# Reading a nanobody interface through its mutations

The target is a DNA polymerase beta-like N-terminal domain-containing protein from Planctomycetota: MDNRTIAYRLLEVAHSLEAEHASLYRIQAYRRAAQTVLGLDQPVEAIVALSGRKTLKELPGIGPKLSVKIEKLVRTGEIATLVVGG

The starting nanobody, numbered sequentially along its chain: QVQLVESGGSLVQPGGSLRLSCAASGRSSLGSLNGWFRQAPGKEREFVAAIDSSAGTINYADSAKGRFTLSRDNTKNTVYLQMNSLKPDDTAVYYCAAIVVTTTGGRTSFKIYWGQGTQVTVSS

Modelled complex:
């Protein structure tokens, strides 16, 4: 999974949170993480494979909680989003 | 600075075996921060196997499980990928990678070093 795809998936979560009227803090956390991912000159998949969450959680805008979600997204293709009725 | 040199790529028949080597030179050891990726013609580079430094385990891609074994010789700064039961779908350029993580003044930065690659061809 390339960095553009990872960033797109993070922005989809931000959009779903915005549609559900989640806090601006939560919405901006996903947006900031997507910006960080797009700004990297190395594949997040390689970072995850080589260093796991250790490096991810230290990146700007990617804290411990988002590092778990991004690692799962890269390893499984799944990211926890808000339940959308259907 | 880290330099990685892969070797061991060759032409082999289906069902054959190869052992790839990745030797590191320069500043530091391969440690627990290295792995193997591959890229077939017309495909994206994909993960094969790596040492996961945060868990202290070795992780394999589903396509490699049961057939490939990653091992390390810290005394030689060398990582090996033993590939058994090779299939035509394993044909690719295999890349060694290492990540170096630095924390300075509370800020974390990283660099991934890639080797030049070694060609593995599995064909009759």
């Amino acid at each position: 999974m390339d960095n553009r795809t990872i960033a797109y998936r993070l922005l989809e979560v931000a959009h779903s949170l915005e549609a559900e009227h989640a806090s601006l803090y939560r919405i901006q956390a996903y947006r900031r993480a997507a910006q960080t991912v797009l700004g990297l000159d190395q594949p997040v998949e390689a970072i995850v494979a080589l260093s796991g969450r250790k490096t991810l959680k230290e990146l700007p805008g990617i804290g411990p909680k988002l590092s778990v979600k991004i690692e799962k997204l890269v390893r499984t293709g799944e990211i926890a989003t808000l339940v959308v009725g259907g | 600075q880290v330099q990685l040199v892969e070797s061991g790529g060759s032409l082999v028949q289906p069902g054959g075996s190869l052992r790839l080597s990745c030797a590191a030179s320069g500043r530091s050891s391969l440690g627990s921060l290295n792995g193997w990726f591959r890229q077939a013609p017309g495909k994206e580079r994909e993960f094969v196997a790596a040492i996961d430094s945060s868990a202290g385990t070795i992780n394999y891609a589903d396509s490699a499980k049961g057939r490939f074994t990653l091992s390390r010789d810290n005394t030689k700064n060398t990582v090996y990928l033993q590939m058994n039961s090779l299939k035509p779908d394993d044909t690719a350029v295999y890349y060694c990678a290492a990540i170096v993580v630095t924390t300075t003044g509370g800020r974390t930065s990283f660099k991934i070093y890639w080797g030049q690659g070694t060609q593995v061809t599995v064909s009759s």

All structures and outcomes here are computed predictions, not measurements.

## 1. What does A97I do in CDR3?

Result: The modelled interaction gets much weaker. Binder A97 only grazes target L50, and with isoleucine there is no reliable pose to inspect. The branched side chain may need more room than is available.

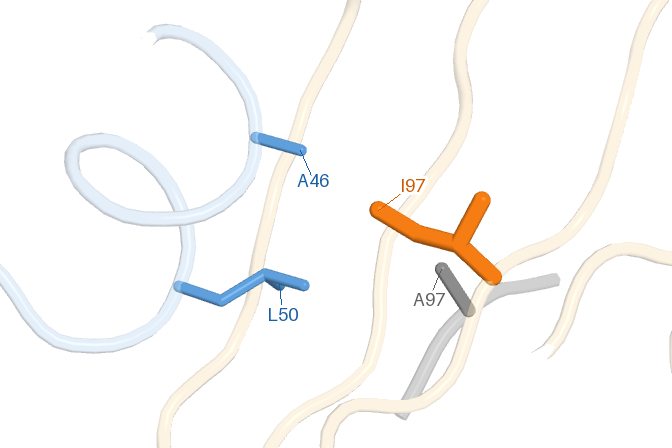
A97I near target A46 and L50, with the old side chain gray, the new one orange and target residues blue. Throughout, dashed lines are the polar contacts of just the one model drawn; only those that persist from model to model count as bonds in the text.

## 2. How does A97D compare?

Result: It too greatly weakens the modelled interaction, leaving the pose uncertain. Aspartate would put a charge beside the target's nonpolar L50. Together, these variants suggest that the position suits something small and uncharged.

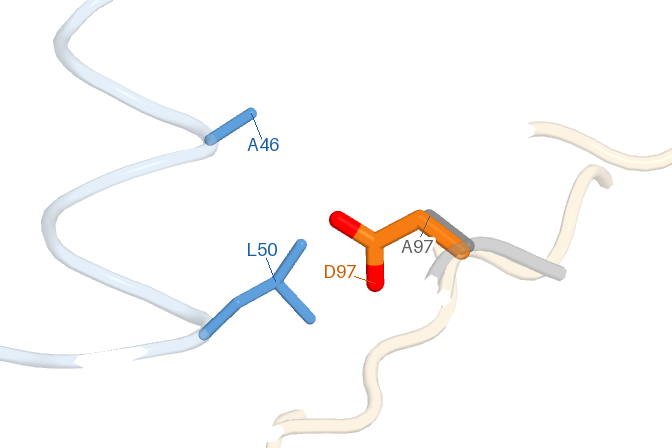
A97D overlaid on the earlier design's pose, near target A46 and L50.

## 3. What happens with G35D+D52Y+V101E?

Result: The modelled interaction is far weaker, with no dependable pose. In the starting design, G35 (CDR1) brushes target L50, D52 (CDR2) forms a salt bridge with target R75, and V101 (CDR3) skims target S51 and T55. Removing that bridge or introducing charges could hurt, but the effects cannot be separated.

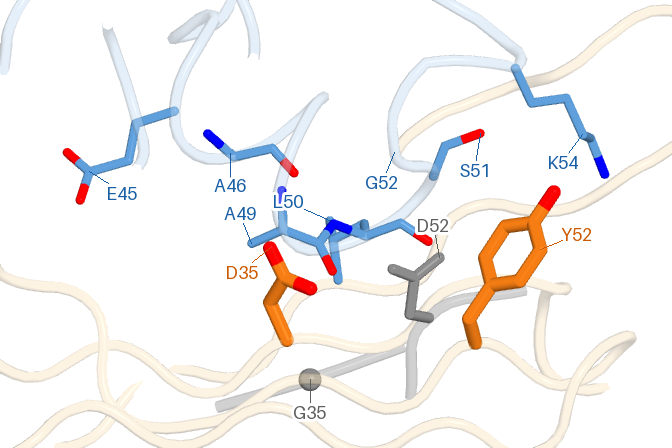
D52Y and G35D overlaid on the earlier pose, near target residues including L50, S51 and K54.

## 4. What comes of L33Y+N34A+A55D?

Result: The modelled interaction gets stronger, and this becomes the working design. In CDR1, L33 hardly reached target L50, whereas the larger Y33 rests against L50, S51, K54 and T55. Binder position 34 remains marginal. In CDR2, D55 forms a salt bridge with target K54, where alanine had no lasting contact.

Binder D52 now pairs with K54 too, and binder A50 meets target L50. Binder E44 is no longer near the like-charged target D2, while binder F110 loses target Q42. Broader packing and complementary charges plausibly help, though no single mutation can take the credit.

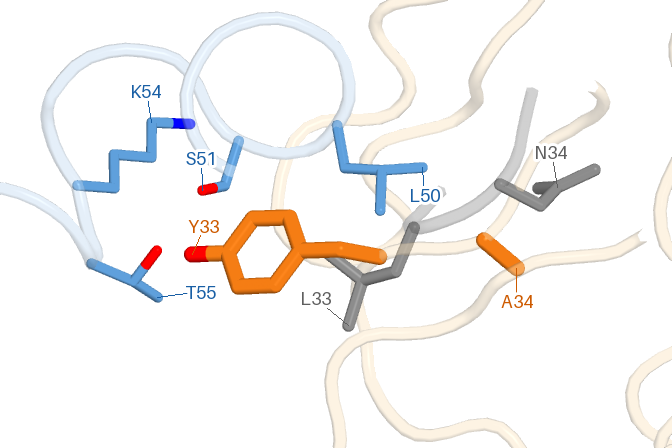
L33Y and N34A beside target L50, S51, K54 and T55.

## 5. What does D52T change in CDR2?

Result: The modelled interaction weakens. Binder D52's salt bridge with target K54 gives way to a glancing contact with target L50. Threonine is polar but neutral, so the missing charge is a likely cause.

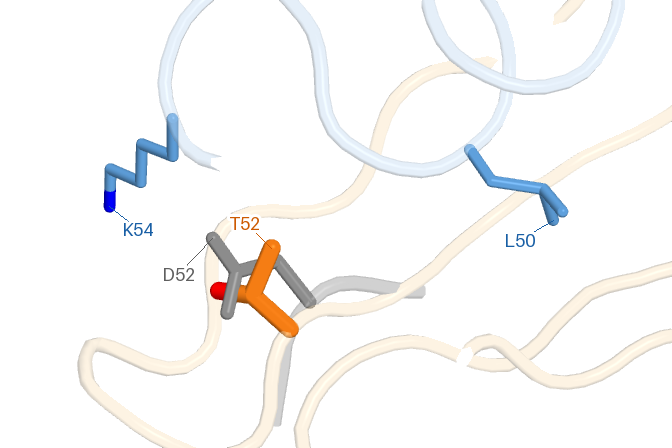
D52T near target L50 and K54.

## 6. How does D55A+I99V+S109T fare?

Result: This combination gives a weaker modelled interaction. Binder position 55 loses its salt bridge with target K54. In CDR3, the shorter V99 still lies against target L50, position 109 stays out of regular contact, and F110 loses target T55. Either the charge or the packing changes could be responsible.

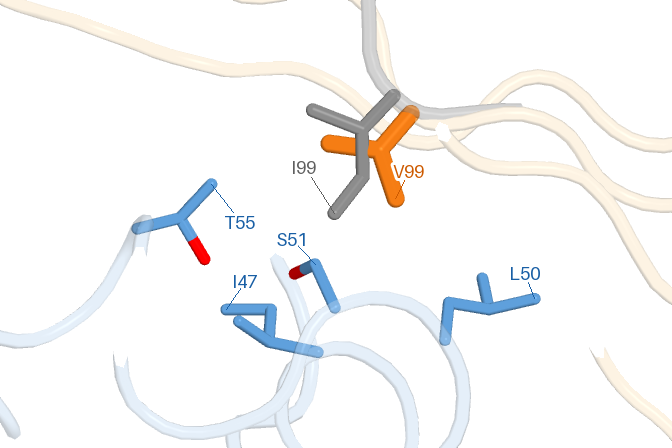
I99V near target I47, L50, S51 and T55.

## 7. What is the effect of Y33D?

Result: The modelled interaction gets weaker. Binder D33 keeps target L50 and forms a salt bridge with K54, but gives up the tyrosine's packing against S51, K54 and T55. Binder D52 and D55 lose their bridges, and binder A50 leaves target L50.

New contacts, including a hydrogen bond from binder S53 to target K54, apparently fail to compensate. Another acid may simply compete for the same lysine.

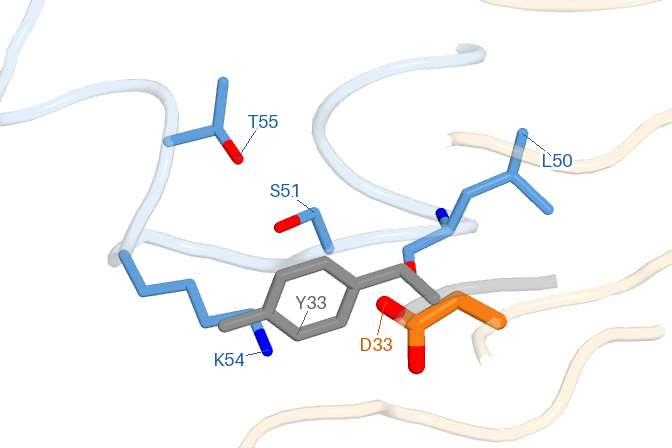
Y33D beside target L50, S51, K54 and T55.

## 8. Where does Y33N+A34S+I99F lead?

Result: To a weaker modelled interaction. Binder N33 packs against target L50 and hydrogen-bonds to its backbone, while S34 stays peripheral. Binder F99 extends beyond L50 to target S51 and T55, which tyrosine previously covered.

However, the binder's A50 packing and D55 salt bridge disappear, and its E44 again approaches target D2. A ring supplied from CDR3 may not substitute for Y33, though the mutations are confounded.

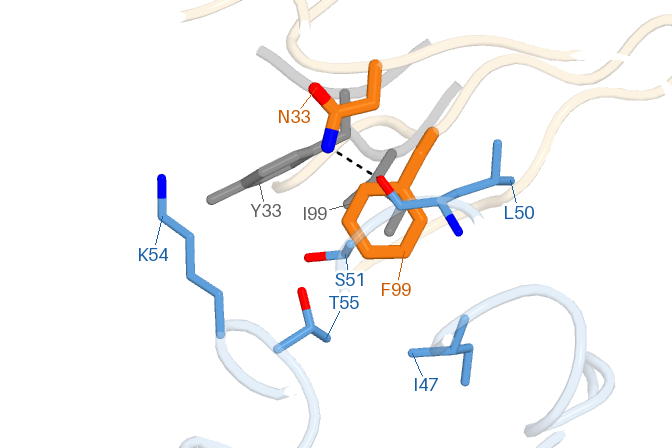
I99F and Y33N near target I47, L50, S51, K54 and T55.

## 9. What does A50W do in CDR2?

Result: The modelled interaction weakens sharply, and no trustworthy pose emerges. Binder A50 already sits against target L50, so tryptophan probably overfills the space.

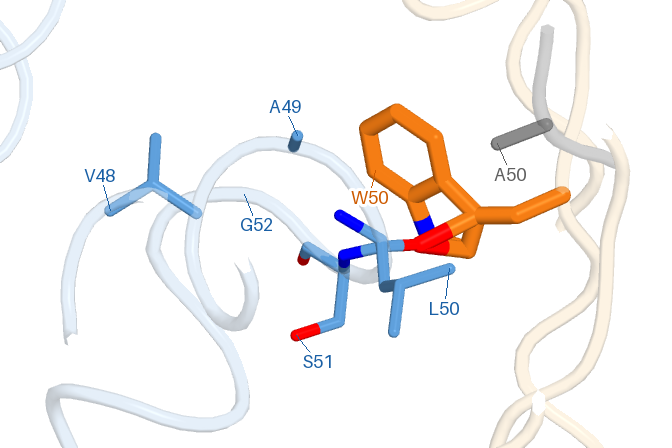
A50W near target residues V48 through G52.

## 10. What follows from G35V+F110I+I112T?

Result: A much weaker modelled interaction, with the pose unresolved. In the working design's CDR3, F110 covers target I47, T55 and L59, while I112 lies against target Q42, A46 and I47. Shrinking the first and making the second polar could erode this largely hydrophobic contact. Valine at binder position 35 might also crowd target L50.

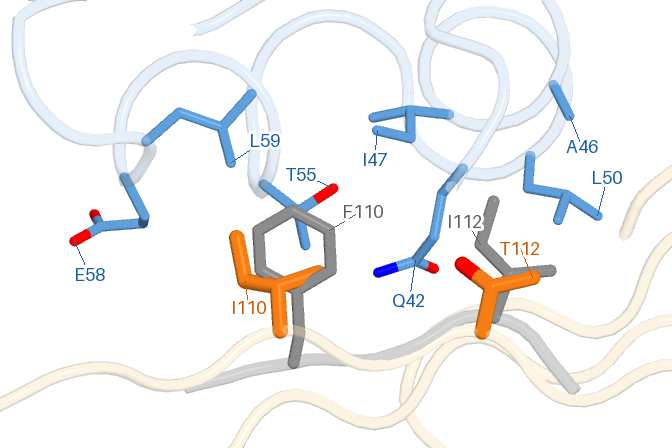
F110I and I112T overlaid on the earlier pose, near target residues including Q42, A46, I47, T55 and L59.

## 11. What about I112A alone?

Result: The modelled interaction becomes far weaker. Binder A112 retains the backbone hydrogen bond and packing with target Q42, but no longer reaches A46 or I47. This isolated change points to isoleucine's nonpolar bulk as a major contributor.

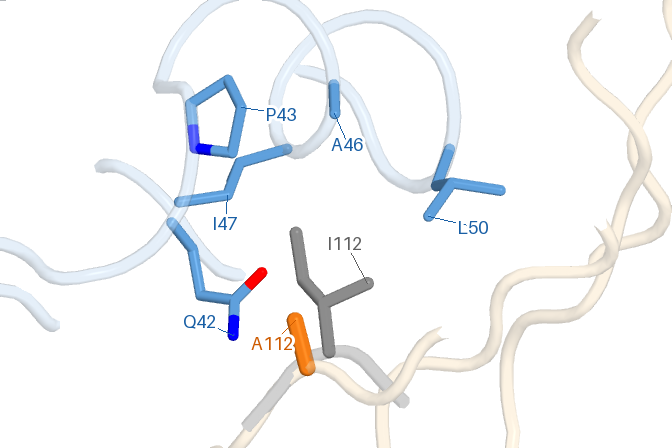
I112A near target Q42, P43, A46, I47 and L50.

## 12. How does D55S behave?

Result: The modelled interaction is essentially unchanged, so the working design keeps D55. Serine only brushes target K54 where aspartate made a salt bridge. That bridge seems dispensable, perhaps because binder D52 can still partner the lysine. Its loss alone is therefore a doubtful explanation for variant 6.

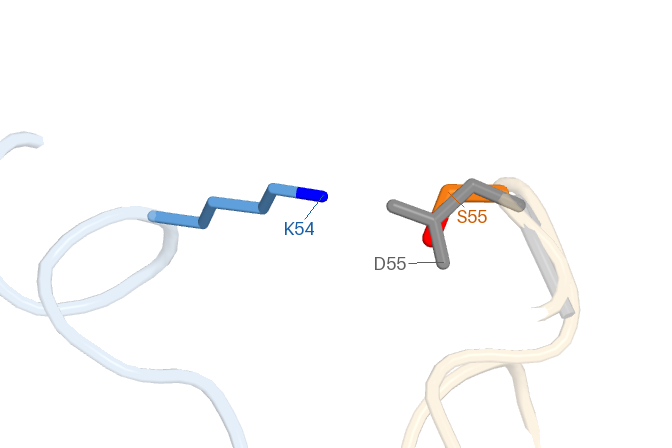
D55S beside target K54.

## 13. What happens with D52L?

Result: The modelled interaction gets much weaker. Binder L52 settles against target S51, and the salt bridge with K54 is gone. Like D52T, this suggests that charge matters here, and a greasy side chain may suit these polar neighbours even less.

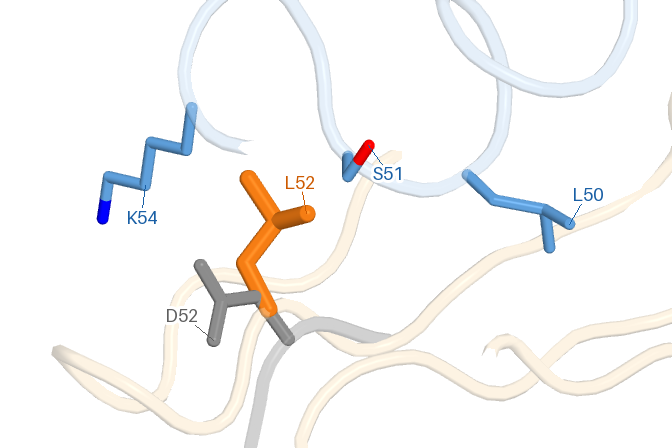
D52L near target L50, S51 and K54.

## 14. How does Y33L+G35Y+I99Y turn out?

Result: The modelled interaction is greatly weakened, and the pose is uncertain. The variant removes the binder's Y33 ring and adds tyrosines at positions bordering target L50, where crowding is plausible. Every variant replacing binder G35 has fared badly, but always alongside other mutations.

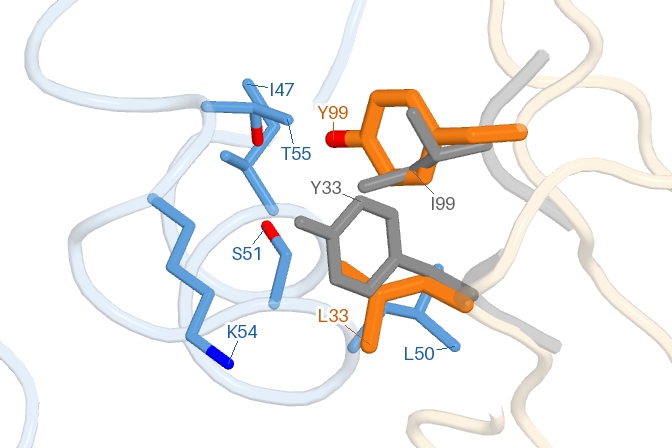
I99Y and Y33L overlaid on the earlier pose, near target I47, L50, S51, K54 and T55.

## 15. What does K111R change in CDR3?

Result: The modelled interaction strengthens, and the working design takes up R111. Lysine only skimmed the target's loop residues D41 and Q42. Arginine forms a salt bridge with D41 and packs against Q42. Both are positively charged, so arginine's reach and broad guanidinium group probably explain the gain.

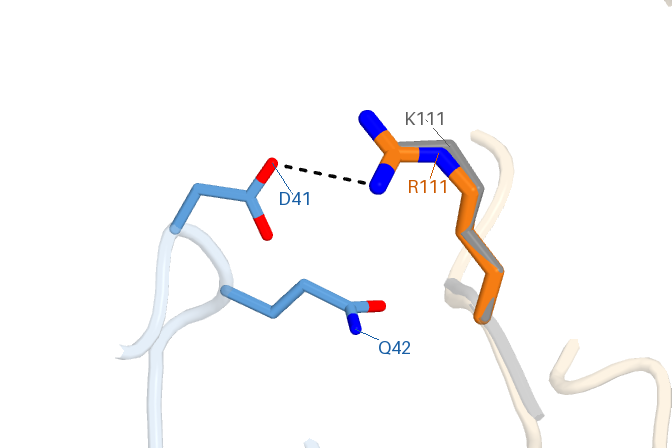
K111R beside target D41 and Q42.

## 16. What comes of T102S+F110Y+R111V?

Result: The modelled interaction gets weaker. Within CDR3, position 102 makes no lasting contact before or after. Y110 keeps target T55 and L59 but trades nonpolar I47 for charged E58, while V111 loses target D41 and Q42. Either change could contribute.

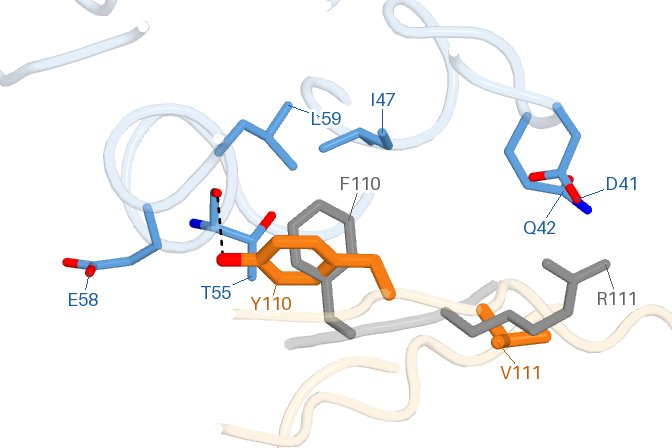
F110Y and R111V near target D41, Q42, I47, T55, E58 and L59.

## The resulting design

The best design overall is variant 15, carrying L33Y+N34A+A55D+K111R. Its modelled interaction is much stronger than the starting design's, with moderate confidence in the interface.

Its sequence is: QVQLVESGGSLVQPGGSLRLSCAASGRSSLGSYAGWFRQAPGKEREFVAAIDSSDGTINYADSAKGRFTLSRDNTKNTVYLQMNSLKPDDTAVYYCAAIVVTTTGGRTSFRIYWGQGTQVTVSS

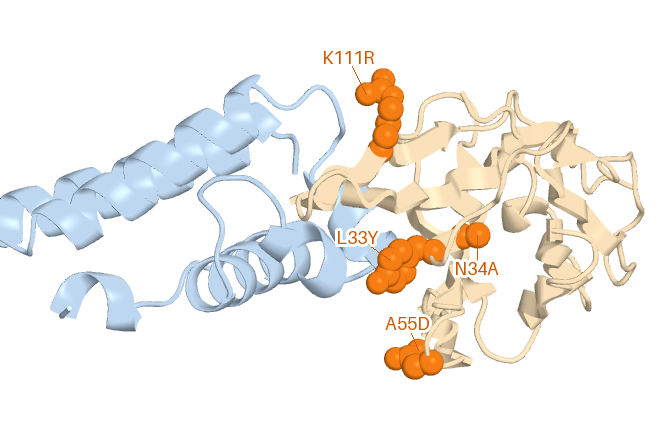
The final complex, with the target pale blue, the binder pale orange and side chains that differ from the start as orange spheres.

## What this target wants from a binder

The predictions favor nonpolar cover for the target's helical A46, I47, A49 and L50, along with nearby L59. The binder supplies it through I112, F110 and I99, supported by framework F37, F47 and W114. Tyrosine at binder position 33 extends the packing across target S51, K54 and T55.

They also favor specific charge pairs: aspartate at binder position 52 for target K54, and arginine at binder position 111 for target D41. Binder position 55 accepts either aspartate or serine.

Around target L50, the models prefer alanine at binder positions 50 and 97 and, less certainly, glycine at 35. They argue against adding bulk at these positions, putting an acid at 33 or 97, neutralizing D52, or trimming I112.